The target is a DUF4488 domain-containing protein from Thalassotalea.

Target sequence: MKVNHVILILSLSCISLCGWASNNPFIGTWQLVSGEYVNNKNETITYKSIGIRSQKVIGEKHFSFVTFSQDKFWAAGTGSYQFTNTTYSEKPSMASYPLEGNGVYTFHYEMKNDQWHNSRWHDGKRVEYEIWQKVQ

Starting minibinder: MSEAQRELAARARRILERDGSNPEVVMNVADELIQAGLLPLVPPFRAGAVDNPSPEEVARRAAYILRVIDALQ

Predicted starting complex, target first:
Amino acid sequence: MKVNHVILILSLSCISLCGWASNNPFIGTWQLVSGEYVNNKNETITYKSIGIRSQKVIGEKHFSFVTFSQDKFWAAGTGSYQFTNTTYSEKPSMASYPLEGNGVYTFHYEMKNDQWHNSRWHDGKRVEYEIWQKVQ
Amino acid sequence: MSEAQRELAARARRILERDGSNPEVVMNVADELIQAGLLPLVPPFRAGAVDNPSPEEVARRAAYILRVIDALQ
């Protein structure tokens, strides 16, 4: 008798908790399709012009990426991420480059045609724009 | 490494050893090296990613650049 009531209560609690799971469109493996950035002289440089290739793997709470330029290793990093309906933020905890400031990098994002569009803005100007394609 | 890339790396070292505490100098050197394929495009060198870096952060940027170009030799 008492065991049956405990099982029923735990079952209802589990169902309630499952209903709170968020939709996470970022989980997966992503391949960089294209991008551009604005350099220190306010010039727009395409990722193609410097041969950037990158892959990003995103789990439930963490991201990892690796970037090459023309088959030479350029950078790697891993850390935590958070998102809202409009923003995607990364906080690297381990990287091949110096980690600076509060360590949080925030992008505005849009998911379009199975592609992840990422933009970063500074003083009202878009200074980075990237397109990622999910591969699996 | 090409002769032009070798000369660029040598010039970048001289500039950073002299003026590597100046954030504008460090960023200009970084951009030139990135476009030449000698330095990776990483957050410290992306516009607005870290505004107003501390003197310690500027020094670490300069040291990172020097470490990367030293490894090319």

All structures and binding changes here come from prediction, not from measurement.

The first mutant of the binder has methionine in place of Gln35, in helix 2, and tyrosine in place of Leu39, in the following loop. It ranks worse than its parent, the starting design. Met35 keeps glutamine's contact with target Ile45 and adds Ile50, while position 39 only grazes target Trp74 either way. Elsewhere, binder Arg46 loses its salt bridge to target Glu130, and the extra hydrophobic contact brings no net benefit.

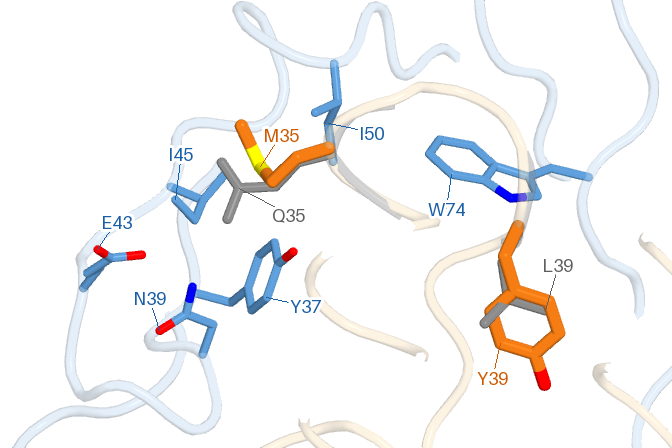
Met35 and Tyr39 (orange) replace the old side chains (gray) near target Ile45, Ile50 and Trp74 (blue). Dashes in these pictures mark polar contacts in a single prediction; the discussion ignores those that don't recur across predictions.

With alanine in place of Pro43 and glutamate in place of Ala49, both in the loop, and lysine in place of Tyr64 in helix 3, computed binding goes down. Glu49 pairs with target Arg120, and Lys64 with target Glu100. However, positions 43 and 64 both give up target Tyr97, suggesting that new salt bridges do not repay lost packing on this ring.

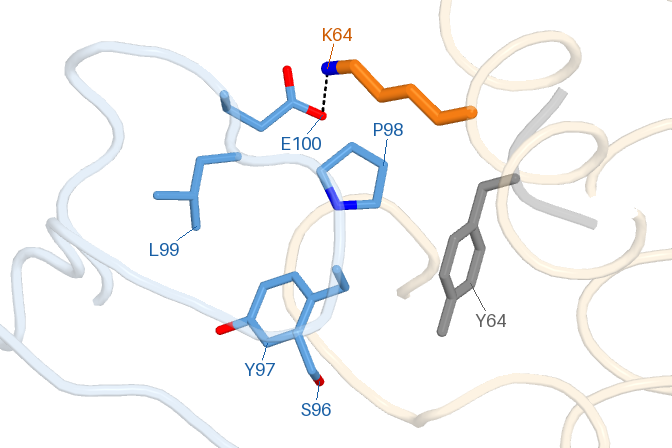
Lysine replaces Tyr64 beside target Tyr97, Pro98 and Glu100.

Serine in place of Asn28, valine in place of Ile34 and glutamine in place of Pro40 are together predicted to diminish binding. In helix 2, Ser28 drops the hydrogen bond to target Asn40, while Val34 settles against target Tyr37. Gln40 keeps proline's contact with target Trp74 and adds Thr67, but may leave the loop less rigid.

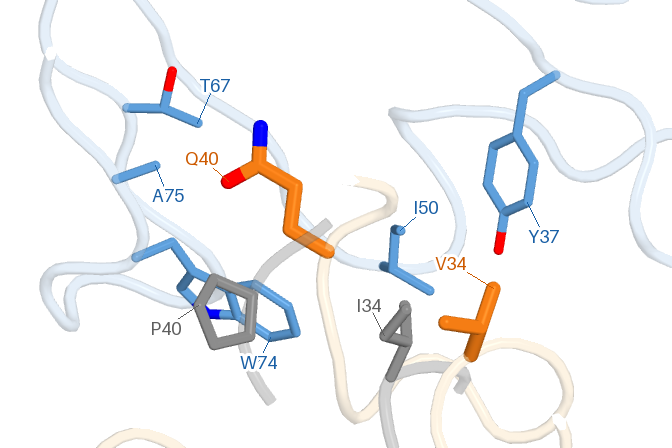
Gln40 and Val34 are shown with target Tyr37, Thr67 and Trp74.

Next come valine in place of Gln35, leucine in place of Pro40 and methionine in place of Leu41. Predicted affinity is far lower. The parent's residues rest on a hydrophobic patch of the target, formed by Ile45, Trp74, Tyr37 and Tyr47. The mutant cannot be placed reliably, so no particular contact can be blamed.

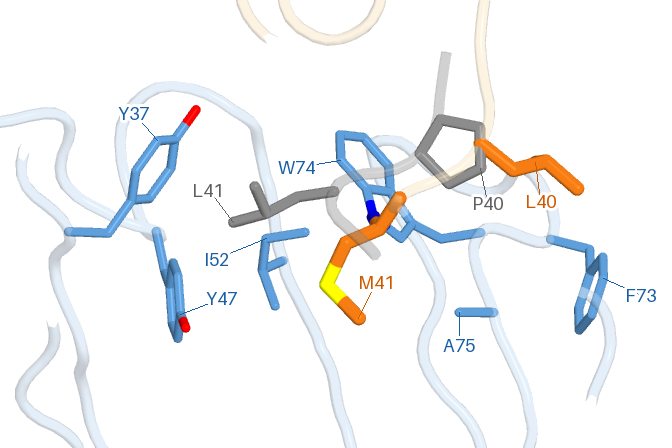
Met41 and Leu40 are shown with target Tyr37, Tyr47 and Trp74.

A mutant with valine in place of Ile34, asparagine in place of Ala47 and phenylalanine in place of Glu57 ranks worse. Val34 stays marginal, and Asn47 merely preserves alanine's contact with target Val127 and its backbone hydrogen bond to Arg120. In helix 3, Phe57 spreads over target Pro98 to Glu100, but the hydrogen bond to target Gly101 disappears. So does binder Arg61's salt bridge to target Glu100, a plausible cost.

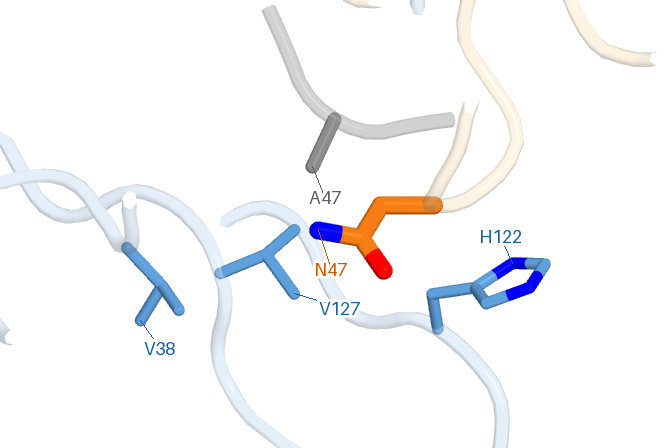
Asparagine replaces Ala47 near target Val38, His122 and Val127, with the old binder laid onto the new pose.

Alanine in place of Leu39, methionine in place of Leu41 and glutamate in place of Arg67 leave predicted affinity about the same. Positions 39 and 67 had little contact to lose. Met41 holds target Tyr37, though no longer target Tyr47, so another flexible hydrophobic side chain seems tolerable here. Methionine alone therefore probably does not explain the earlier mutant that also altered positions 35 and 40.

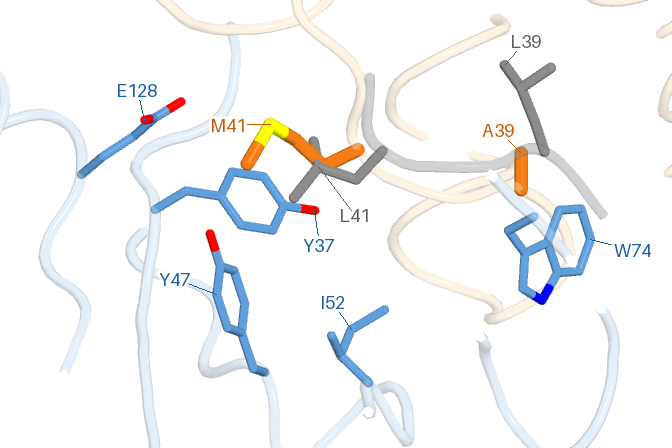
Met41 and Ala39 are shown with target Tyr37, Tyr47 and Trp74.

Given glutamine in place of Arg46, tryptophan in place of Val50 and isoleucine in place of Arg61, computed binding goes down sharply. Arg46 formed salt bridges with target Glu128 and Glu130, whereas glutamine only hydrogen-bonds to Glu128. Ile61 trades the salt bridge with target Glu100 for packing on Pro98, and Trp50 loses valine's contact with that same glutamate. Removing positive charge opposite these acidic sites is the likely problem.

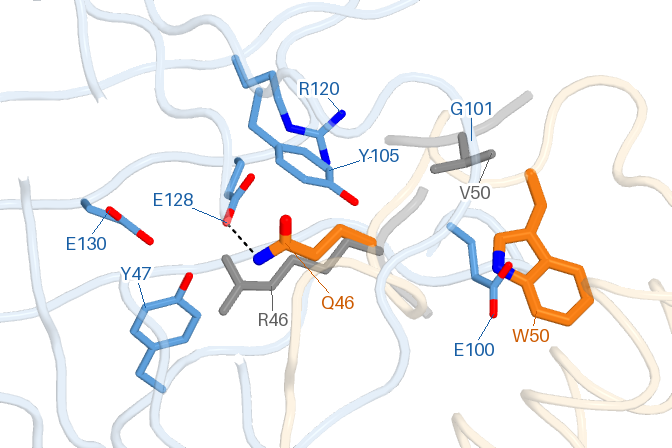
Gln46 and Trp50 are shown with target Glu100, Glu128 and Glu130.

The combination of glycine in place of Gln35, aspartate in place of Arg46 and histidine in place of Tyr64 ranks worse. The binder shifts, and Asp46 engages target Arg120 and His122 instead of the glutamates, as suits its reversed charge. Gly35 leaves target Ile45, and His64 keeps target Pro98 but not Tyr97. The new arrangement appears to sacrifice useful packing.

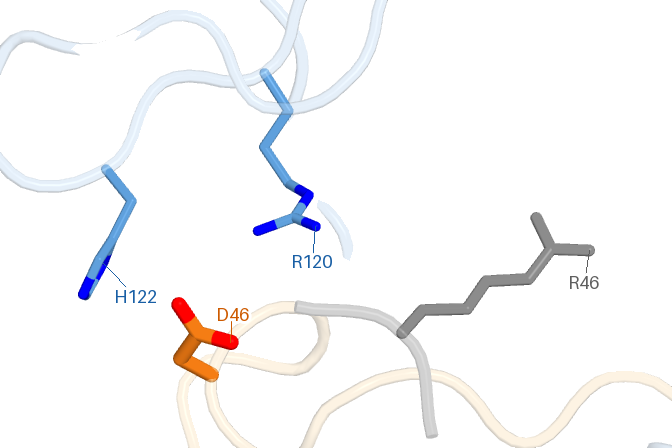
Aspartate replaces Arg46 near target Arg120 and His122, with the old binder laid onto the new pose.

Phenylalanine in place of Glu24, in helix 2, with arginine in place of Leu41 is predicted to diminish binding greatly. No dependable bound structure emerges. Glu24 only brushed target Asn40, whereas Leu41 sat against target Tyr37 and Tyr47, so a charge in this hydrophobic site is the likelier cause.

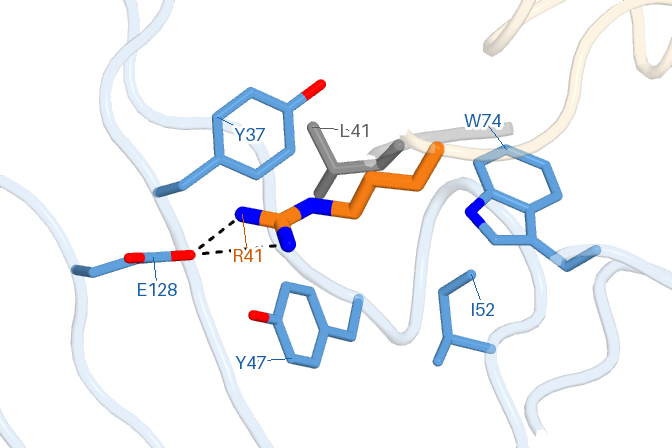
Arginine replaces Leu41 near target Tyr37, Tyr47 and Trp74.

With glutamate in place of Gln35 and tyrosine in place of Ala47, predicted affinity is higher. Glu35 keeps target Ile45 and hydrogen-bonds to Asn39, despite the like charge of target Glu43 nearby. Binder Tyr47 retains the backbone bond to target Arg120 and extends its packing from Val127 to Val38, Asn40 and His122. The ring plausibly fills space that alanine left empty. Binder Asp31 also moves its hydrogen bonding from target Asn39 to Asn40, so the credit cannot be divided. This mutant becomes the parent.

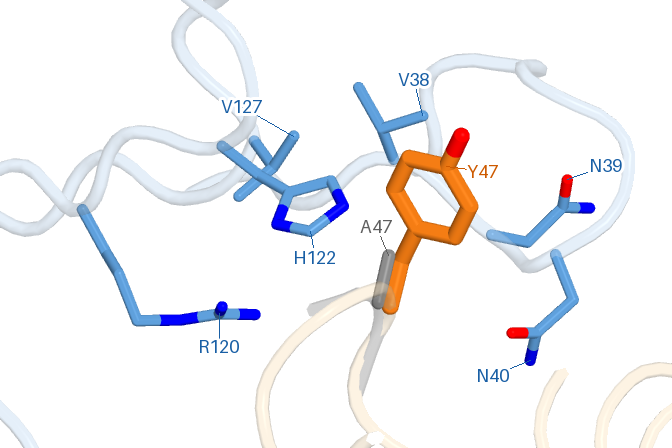
Tyrosine replaces Ala47 among target Val38, Asn40, His122 and Val127.

Adding isoleucine in place of Pro44, phenylalanine in place of Val50 and lysine in place of Arg60 is predicted to boost binding. Ile44 keeps target Pro98 and Glu100 but loses Tyr97, Phe50 leaves target Glu100, and position 60 remains peripheral. These contacts do not explain the gain. It may come from an adjusted loop, since binder Tyr47 now hydrogen-bonds to target Asn42, and binder Asp51 to target His122. All three substitutions pass into the new parent.

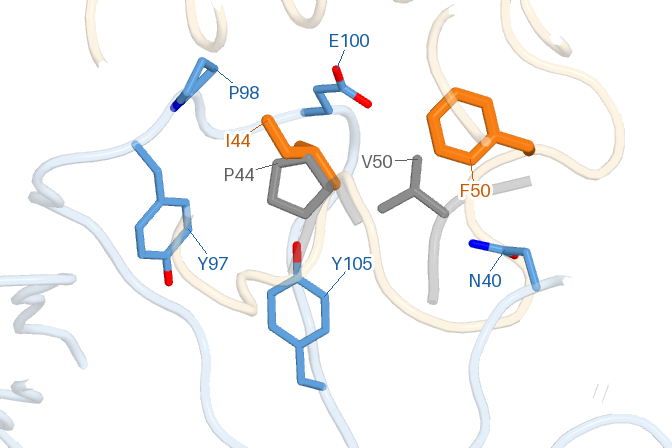
Ile44 and Phe50 are shown with target Asn40, Tyr97, Pro98 and Glu100.

Tryptophan in place of Ile34, methionine in place of Pro40 and isoleucine in place of Pro43 give a mutant that ranks far worse. Its binding position is too uncertain to interpret. In the parent, Pro40 lies on target Trp74 and Pro43 on target Tyr97 and Tyr105. Losing both prolines could loosen the loop, and tryptophan may crowd a spot where isoleucine made only light contact.

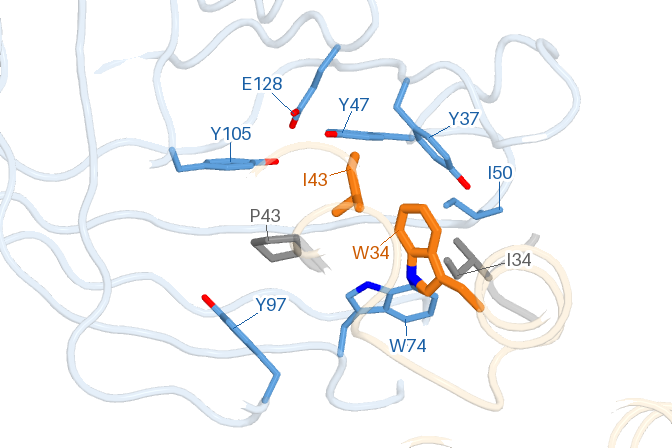
Trp34 and Ile43 are shown with target Tyr37, Trp74, Tyr97 and Tyr105.

For alanine in place of Glu35, phenylalanine in place of Pro43 and glutamine in place of Asp51, predicted affinity is much lower. Phe43 keeps proline's partners and adds target Pro92. However, Ala35 loses target Asn39 and Ile45, Gln51 loses the hydrogen bond to target His122, and binder Tyr47 no longer bonds to target Asn42. These losses seem to outweigh the added packing.

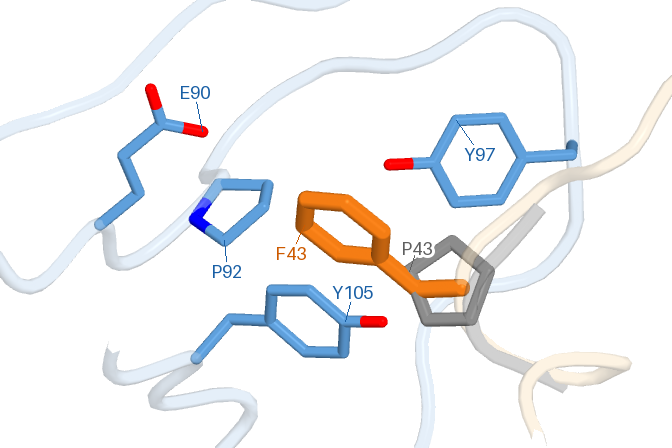
Phenylalanine replaces Pro43 near target Pro92, Tyr97 and Tyr105.

Computed binding goes down with valine in place of Asp31, in helix 2, and serine in place of Tyr47. Val31 touches target Asn39 and Asn40, but its side chain cannot reproduce aspartate's hydrogen bonds to Asn40. Ser47 keeps only the backbone bond to target Arg120, abandoning Val38, Asn42, His122 and Val127. Either loss could matter.

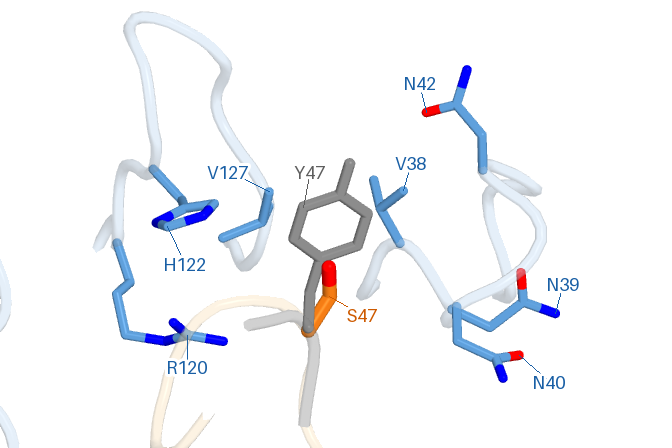
Serine replaces Tyr47 near target Val38, Asn42, His122 and Val127.

Another mutant carries serine in place of Asn28 and tyrosine in place of Arg61, and it ranks worse. Position 28 is now marginal with either residue, which points toward position 61, where neutral tyrosine cannot keep the salt bridge to target Glu100. The loop's hydrogen bonds to target Asn42 and His122 also vanish.

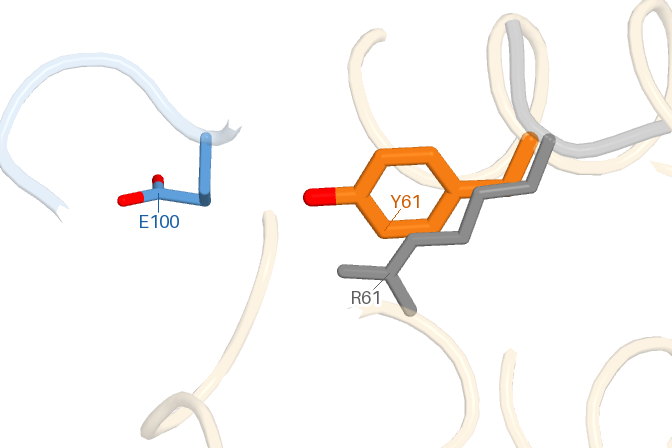
Tyrosine replaces Arg61 beside target Glu100.

Predicted affinity is essentially unchanged by glycine in place of Ile44 and lysine in place of Tyr47. Gly44 gives up packing on target Pro98 and Glu100. Lys47 loses target Val38 and Val127, but still lies against His122 and bonds to Asn42 and Arg120. A long side chain with a hydrogen-bond donor apparently can stand in for the ring, perhaps helped by binder Arg46 regaining target Glu130. The parent is retained.

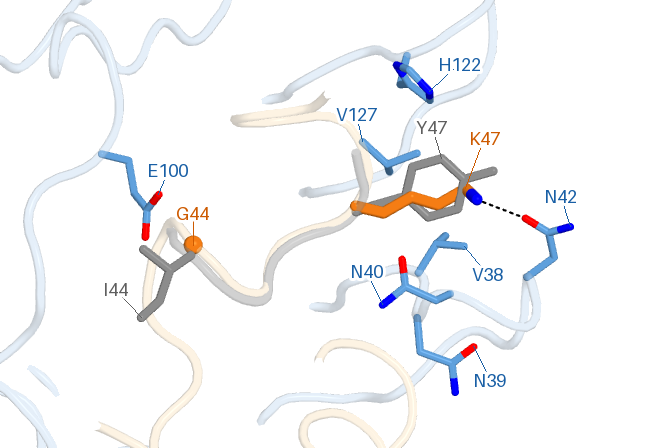
Lys47 and Gly44 are shown with target Asn42, Glu100, His122 and Val127.

Isoleucine in place of Leu39 together with glutamate in place of Tyr47 is predicted to diminish binding. Position 39 still just skims target Trp74. Glu47 keeps target Arg120, His122 and Val127, but loses Val38 and the hydrogen bond to Asn42. Since lysine kept that bond and serine did not, it may help distinguish the residues that suit this parent.

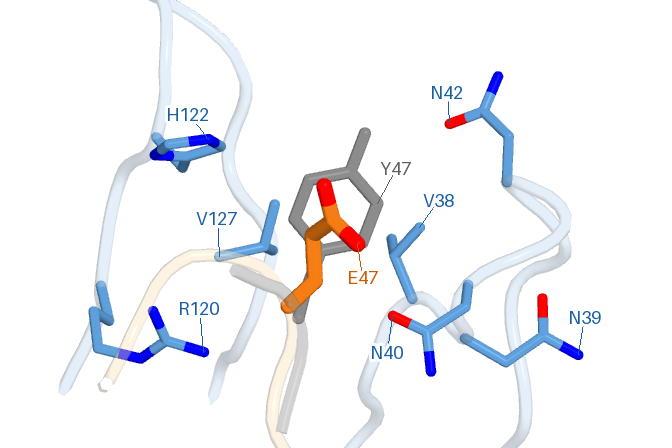
Glutamate replaces Tyr47 near target Val38, Asn42, His122 and Val127.

The best design overall carries Glu35, Ile44, Tyr47, Phe50 and Lys60. It ranks far better than the starting design, and its interface is predicted with confidence.

Final sequence: MSEAQRELAARARRILERDGSNPEVVMNVADELIEAGLLPLVPIFRYGAFDNPSPEEVAKRAAYILRVIDALQ

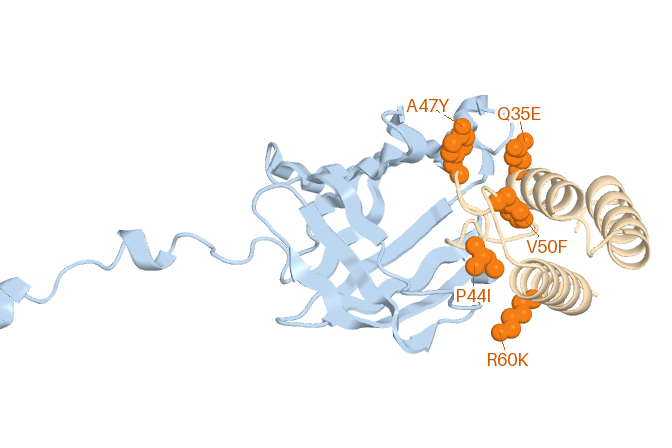
The final complex shows the target in pale blue, the binder in pale orange and the substituted side chains as orange spheres.

Against this target, the predictions favor a binder loop that lays nonpolar side chains on aromatic residues: Pro40 on target Trp74, leucine or methionine at 41 on target Tyr37, and Val42 and Pro43 on target Tyr97, supported by Tyr64 from helix 3. They favor arginines at binder positions 46 and 61, facing target Glu128 and Glu100. Binder position 47 does best with tyrosine, or possibly lysine, reaching target His122 and Asn42 while its backbone bonds to Arg120. Binder Asp31, Glu35 and Asp51 supply hydrogen bonds to target Asn40, Asn39 and His122, respectively, and positions 39, 44 and 67 appear more forgiving.

Because the substitutions came in groups, the cautions are inferences too. The predictions argue against a charge at binder position 41, replacing Pro40 or Pro43, removing either key arginine, and putting serine or glutamate at 47. They also disfavor buying extra packing at the cost of established hydrogen bonds and salt bridges.